Student: The target is an HxlR family transcriptional regulator from Paenibacillus, possibly just one domain of it: MTTAKSSNNYIPKTPLTIECNVEKTLEVLGGKWAFLVLRELFDGTQRFGALQRKITNVSPRALTSTLRHLEEHGVLERHVFPTVPVTVEYSLTPKGEDLHQILKEMKLWSAKWT

The starting design is this minibinder: SEDELIKFAEGAMGVFEEARENGDMDAEALSRRIEKLHKILFPGASEEKRKKMMKEFKEFLDKV

Predicted complex (target, then binder):
């Protein structure tokens, strides 16, 4: 899915429409590895190896693809430091931190829900 | 399944994002929209399965 839809240009092929932000969020997160990476980064900056150890059963290839995907969507950023050996770290962008706030709001709403 | 719960959670984040942008964070309205989301994401699901997933979703959010 290469096209991001905006509210002013949204003309769905199906009359039953997913809200614009729902479709965007599903595209941005894209599966359980993305959600789990996001969750780990709520605790702060992480290196690749730390993420792999914390996310049970993720393969290095799946983690690499997931990190690339989230970076492309502006959720996290990759920082390369000129250490010996090179240090690579991942941290949330302001967009990624906003997703953290949204999750907190959902948890509060869910606590009141019967 | 966990994969379905995560997909539902991701969709729900979009619902909440839209609601916040529109200034409409009414809990009952959000509940109706979340139930509608379930029908859109899992169109073949029975009412019994929908109620079960909504309960499981609350439990999932408590763990995240």

How does it sit?

Tutor: Its first helix lays I6, M13 and F16 across a hydrophobic surface that includes the target's L29, F35, I102, M106 and W109. The second helix also meets target W109, and the third reaches target F35, M106 and W113. All structures and outcomes here are computed, and none has been confirmed by experiment.

Student: Binder S31, in the second helix, hydrogen-bonds to target W109. How would S31T fare against the start?

Tutor: Likely better. Threonine keeps the bond and also rests against target W113, so its extra methyl probably adds packing without sacrificing the hydroxyl. This design becomes the incumbent.

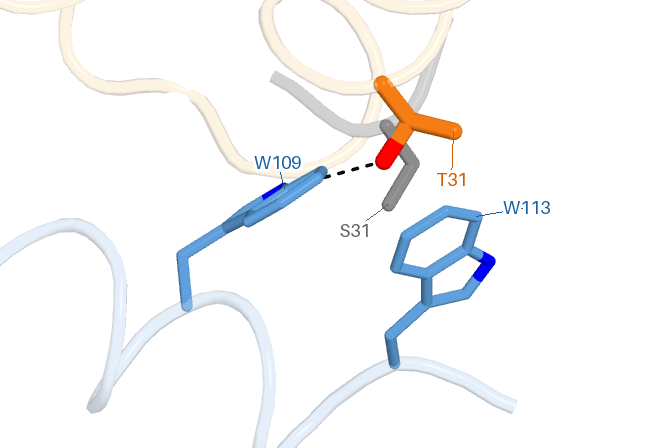
S31T beside target W109 and W113, with the old side chain gray, the new one orange and target residues blue. These views use one predicted model apiece and draw its polar contacts as dashes; the text goes by what most predictions agree on, which may be fewer bonds.

Student: Binder M54, in the third helix, lies against target W113. Should M54N bind worse than the incumbent?

Tutor: Yes, it is predicted to. Asparagine makes no steady target contact, and is probably too short and polar to cover the indole ring.

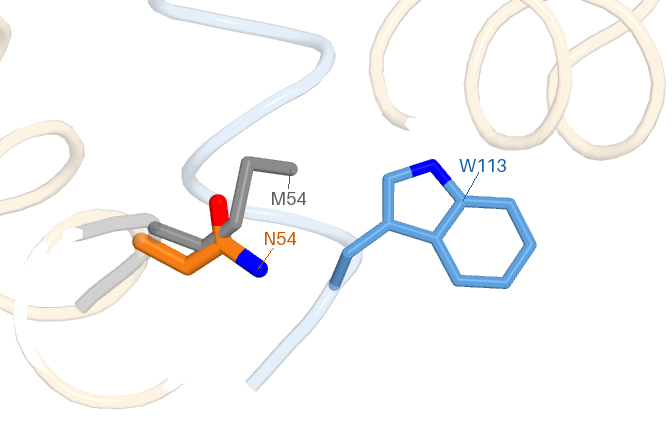
M54N with target W113.

Student: In the binder's first helix, A12 touches target M106, G14 grazes N21, V22 and T25, and E17 hydrogen-bonds to T25 and meets I102. What does A12N/G14Q/E17Q do to binding?

Tutor: It severely impairs predicted binding, and no reliable pose emerges. Larger polar groups at 12 and 14 may crowd a close fit, but the swaps cannot be judged separately.

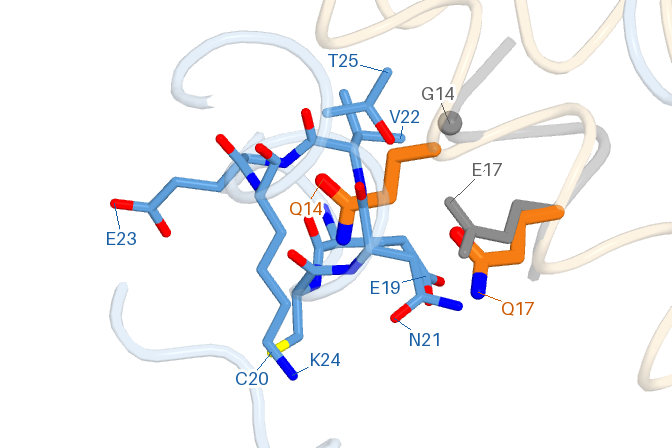
E17Q and G14Q laid onto the earlier pose, near target N21, V22 and T25.

Student: Binder K7 brushes target L26, L30 meets W109, and L61 touches M106 and S110, with a backbone hydrogen bond to K107. Should I worry about K7E/L30F/L61V?

Tutor: Yes, binding is predicted to worsen greatly. E7 and F30 keep their predecessors' partners, while V61 touches target M106 and K107 but loses S110 and the bond. Shortening that side chain may matter, though it is not tested alone.

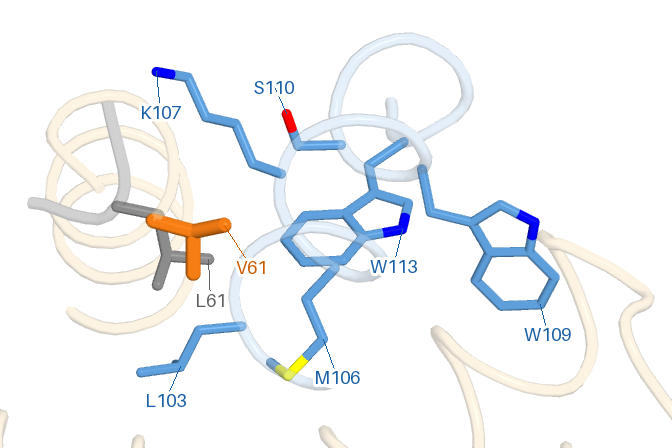
L61V among target M106, K107 and S110.

Student: Binder E10 lies along target L29, G31 and F35, and F57 touches W109. Is E10A/E17V/F57R, which also replaces the partner of target T25, neutral?

Tutor: No, it is predicted to be detrimental. A10 meets target L26 and L29, V17 meets N21 and I102 without the T25 bond, and R57 hydrogen-bonds to S110. Losing aromatic packing on W109 is one possible cost among several.

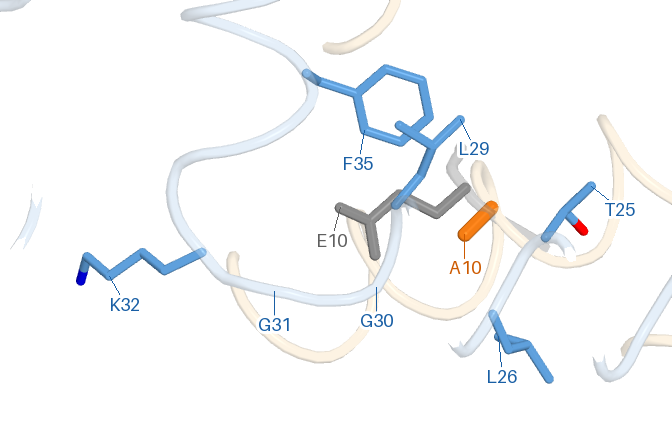
E10A near target L26, L29, G31 and F35.

Student: Binder F16 covers target E105, M106 and W109, R33 grazes E19, and the terminal V64 contacts F35, R39 and L103. How would F16L/R33E/V64M fare?

Tutor: Likely far worse. L16 no longer reaches target W109, E33 only brushes I18, and M64 keeps its partners while adding a backbone bond to K107. The lost ring and a new negative charge near target E19 are both suspects.

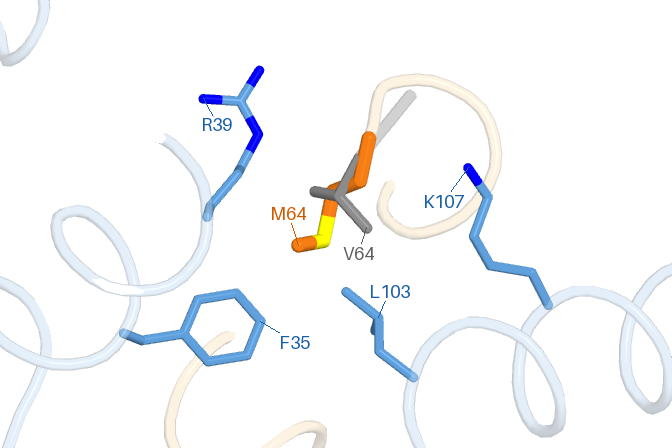
V64M with target F35, R39, L103 and K107.

Student: Binder G11 only skims target V22 and L26. Should G11A bind worse?

Tutor: No, it is expected to bind about the same. The methyl settles against target L26, but binder E18 loses its hydrogen bond to target N21, so the effects may cancel. The incumbent stays.

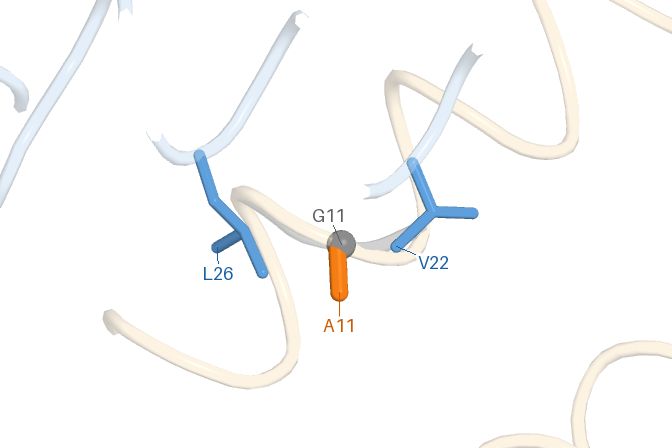
G11A beside target V22 and L26.

Student: Binder T31 hydrogen-bonds to target W109 and leans on W113. Briefly, T31I and binding?

Tutor: The prediction is a large impairment. Isoleucine touches both tryptophans but cannot make the bond. Since serine and threonine both make it, the hydroxyl appears to matter more than hydrophobic bulk.

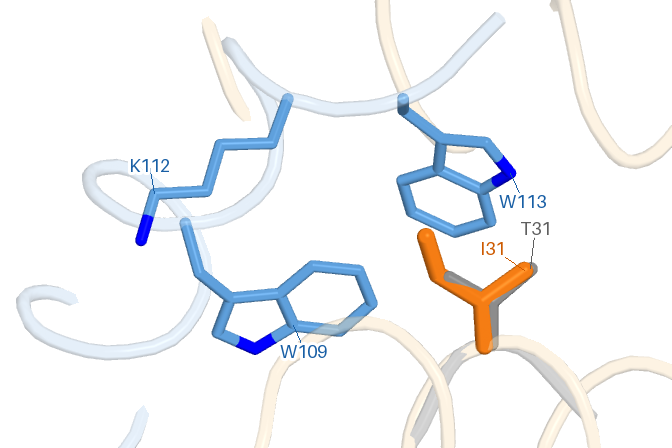
T31I near target W109, K112 and W113.

Student: Binder D3 forms a salt bridge with target K32, F16 sits on M106 and W109, and E21 hydrogen-bonds to N21. Might D3K/F16Y/E21I damage binding?

Tutor: Yes, predicted binding worsens. Y16 keeps its contacts and adds target I102, but K3 and I21 have no steady partners. The lost polar pairings could explain it, leaving the tyrosine's own effect unknown.

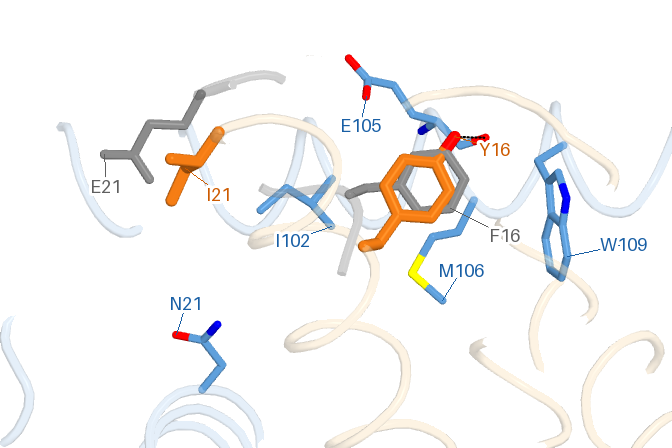
F16Y and E21I with target N21, I102, E105, M106 and W109.

Student: Binder F60, in the third helix, rests on target F35. Is F60I neutral?

Tutor: No, the predicted effect is harmful. Isoleucine still touches target F35, but a flat aromatic ring probably fits against it better than a branched chain.

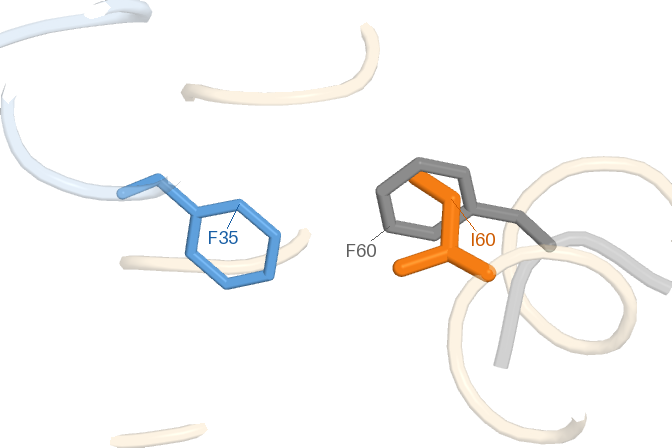
F60I against target F35.

Student: Binder R20 forms a salt bridge with target D98 and touches I102. How would F16Q/R20Y/F60V fare, changing it along with the rings on target W109 and F35?

Tutor: Likely far worse, with no dependable pose to inspect. Removing both phenylalanines and the salt bridge plausibly takes away too much, though the share of each is unclear.

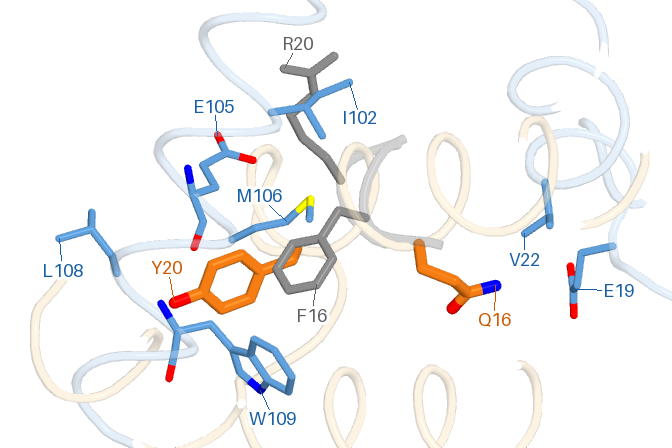
F16Q and R20Y laid onto the earlier pose, near target I102, E105, M106 and W109.

Student: Back to binder E10, along target L29, G31 and F35. Should E10H bind worse?

Tutor: Yes, according to the prediction. Histidine adds target L26 and G30, yet binder I6 loses target F35 and L36, and the D3 salt bridge goes. The ring may nudge the start of the helix out of place.

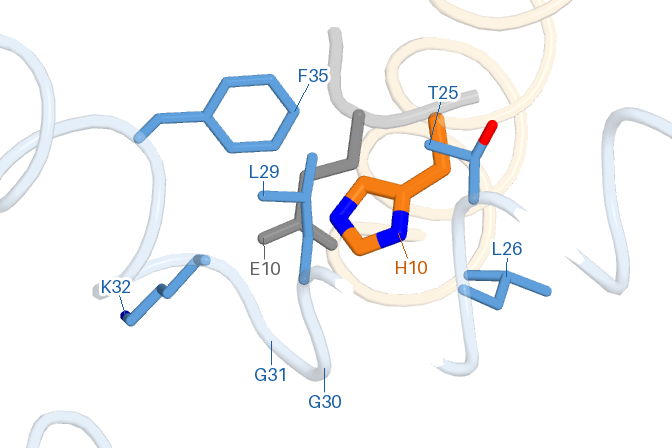
E10H among target L26, L29, G30, G31 and F35.

Student: Binder I6 nestles against target K32, F35 and L36. What does I6W do?

Tutor: It impairs predicted binding. Tryptophan keeps those partners, but binder D3 loses target K32, A9 loses F35 and A12 loses M106. Its bulk probably shifts the helix.

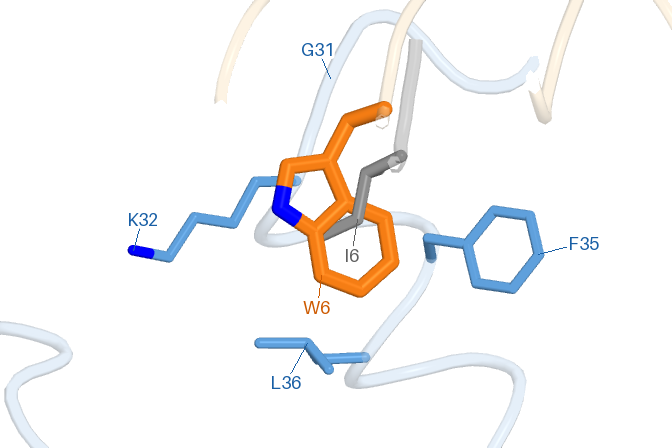
I6W with target K32, F35 and L36.

Student: Binder E18 hydrogen-bonds to target N21 but sits near the like-charged E19. Should E18R worry me?

Tutor: Yes, binding is expected to weaken. Arginine removes the repulsion and touches target T17 and N21, but gains no salt bridge to E19. The N21 bond is lost too, although G11A loses it at no net cost, so the contacts do not fully explain this.

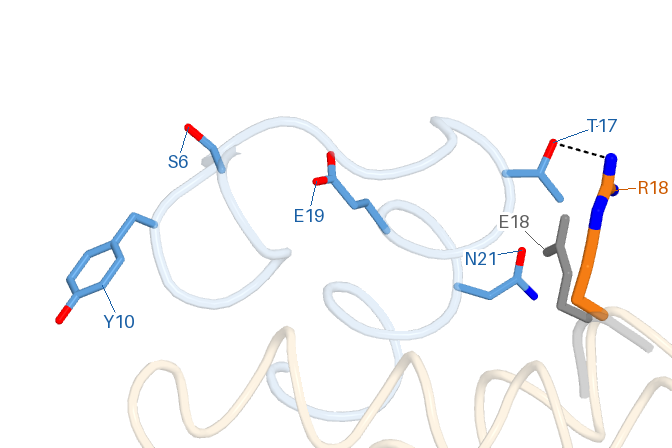
E18R near target T17, E19 and N21.

Student: Binder G11 skims target V22 and L26, M54 touches W113, and V64 meets F35, R39 and L103. Is G11W/M54Y/V64E neutral?

Tutor: No, it is predicted to hurt. W11 presses on target V22 and L26, and Y54 keeps W113, but E64 has no steady contact. A charge may suit that largely hydrophobic spot poorly, though either new ring could also contribute.

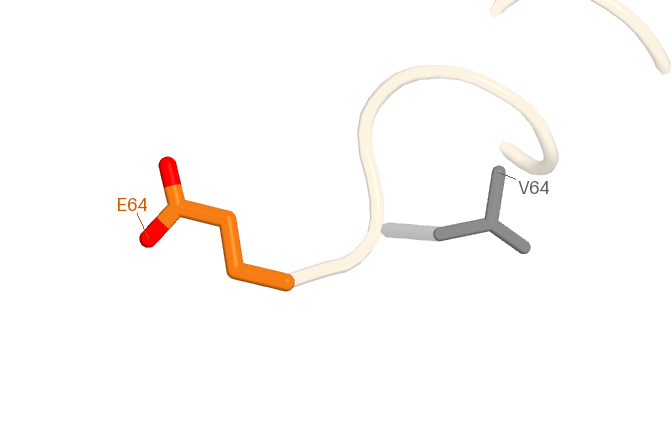
V64E, with the old binder laid onto the new pose and no target residue close enough to draw.

Student: Binder E17 bonds to target T25 near the like-charged D98, I40 touches I18, and F60 meets F35. How would E17Y/I40H/F60I fare?

Tutor: Likely worse. Y17 lies on target I102 without the T25 bond, H40 loses steady contact, and I60 keeps F35. F60I is already unfavorable alone, so this says little about the tyrosine.

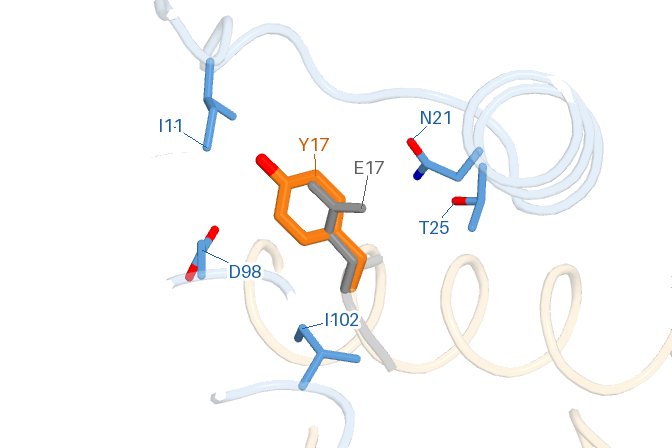
E17Y near target N21, T25, D98 and I102.

Student: Binder E10 runs along target L29, G31 and F35, G11 skims L26, and E17 meets T25 and I102. Should E10V/G11A/E17Y bind worse?

Tutor: No, it is predicted to bind better, and becomes the incumbent. V10 contacts target T25, L26, L29 and F35, A11 touches L26, and Y17 rests on I102. Compact hydrophobic packing and the removal of a negative charge near target D98 may both help. G11A is roughly neutral alone, and neither of the other swaps is isolated.

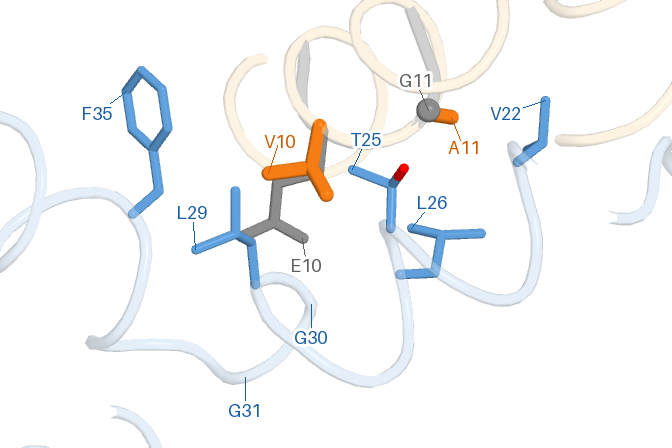
E10V and G11A with target T25, L26, L29 and F35.

Student: Which design is best overall?

Tutor: That one, which carries E10V/G11A/E17Y/S31T and has a confidently predicted interface: SEDELIKFAVAAMGVFYEARENGDMDAEALTRRIEKLHKILFPGASEEKRKKMMKEFKEFLDKV

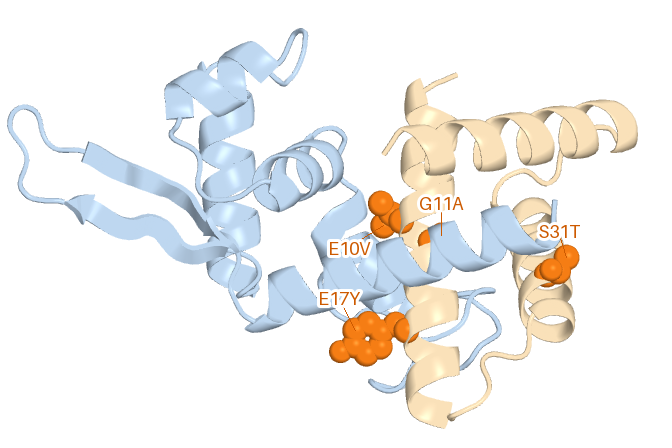
The final complex, with the target pale blue, the binder pale orange and side chains that differ from the start as orange spheres.

Student: What does this target want from a binder?

Tutor: The predictions favor close hydrophobic packing from the first helix, with binder I6, V10 and M13 around target L29 and F35, and F16 on M106 and W109. They most clearly favor threonine at binder 31, offering a hydroxyl and a methyl to target W109 and W113. They also prefer methionine to asparagine at 54, and phenylalanine to isoleucine at 60.

Keeping binder L61, V64 and the salt bridges from D3 and R20 to target K32 and D98 looks sensible, as does tyrosine at 17, though that evidence comes from combined swaps. The predictions disfavor bulky rings at 6 and 10, arginine at 18 and, above all among single swaps, losing the hydroxyl at 31.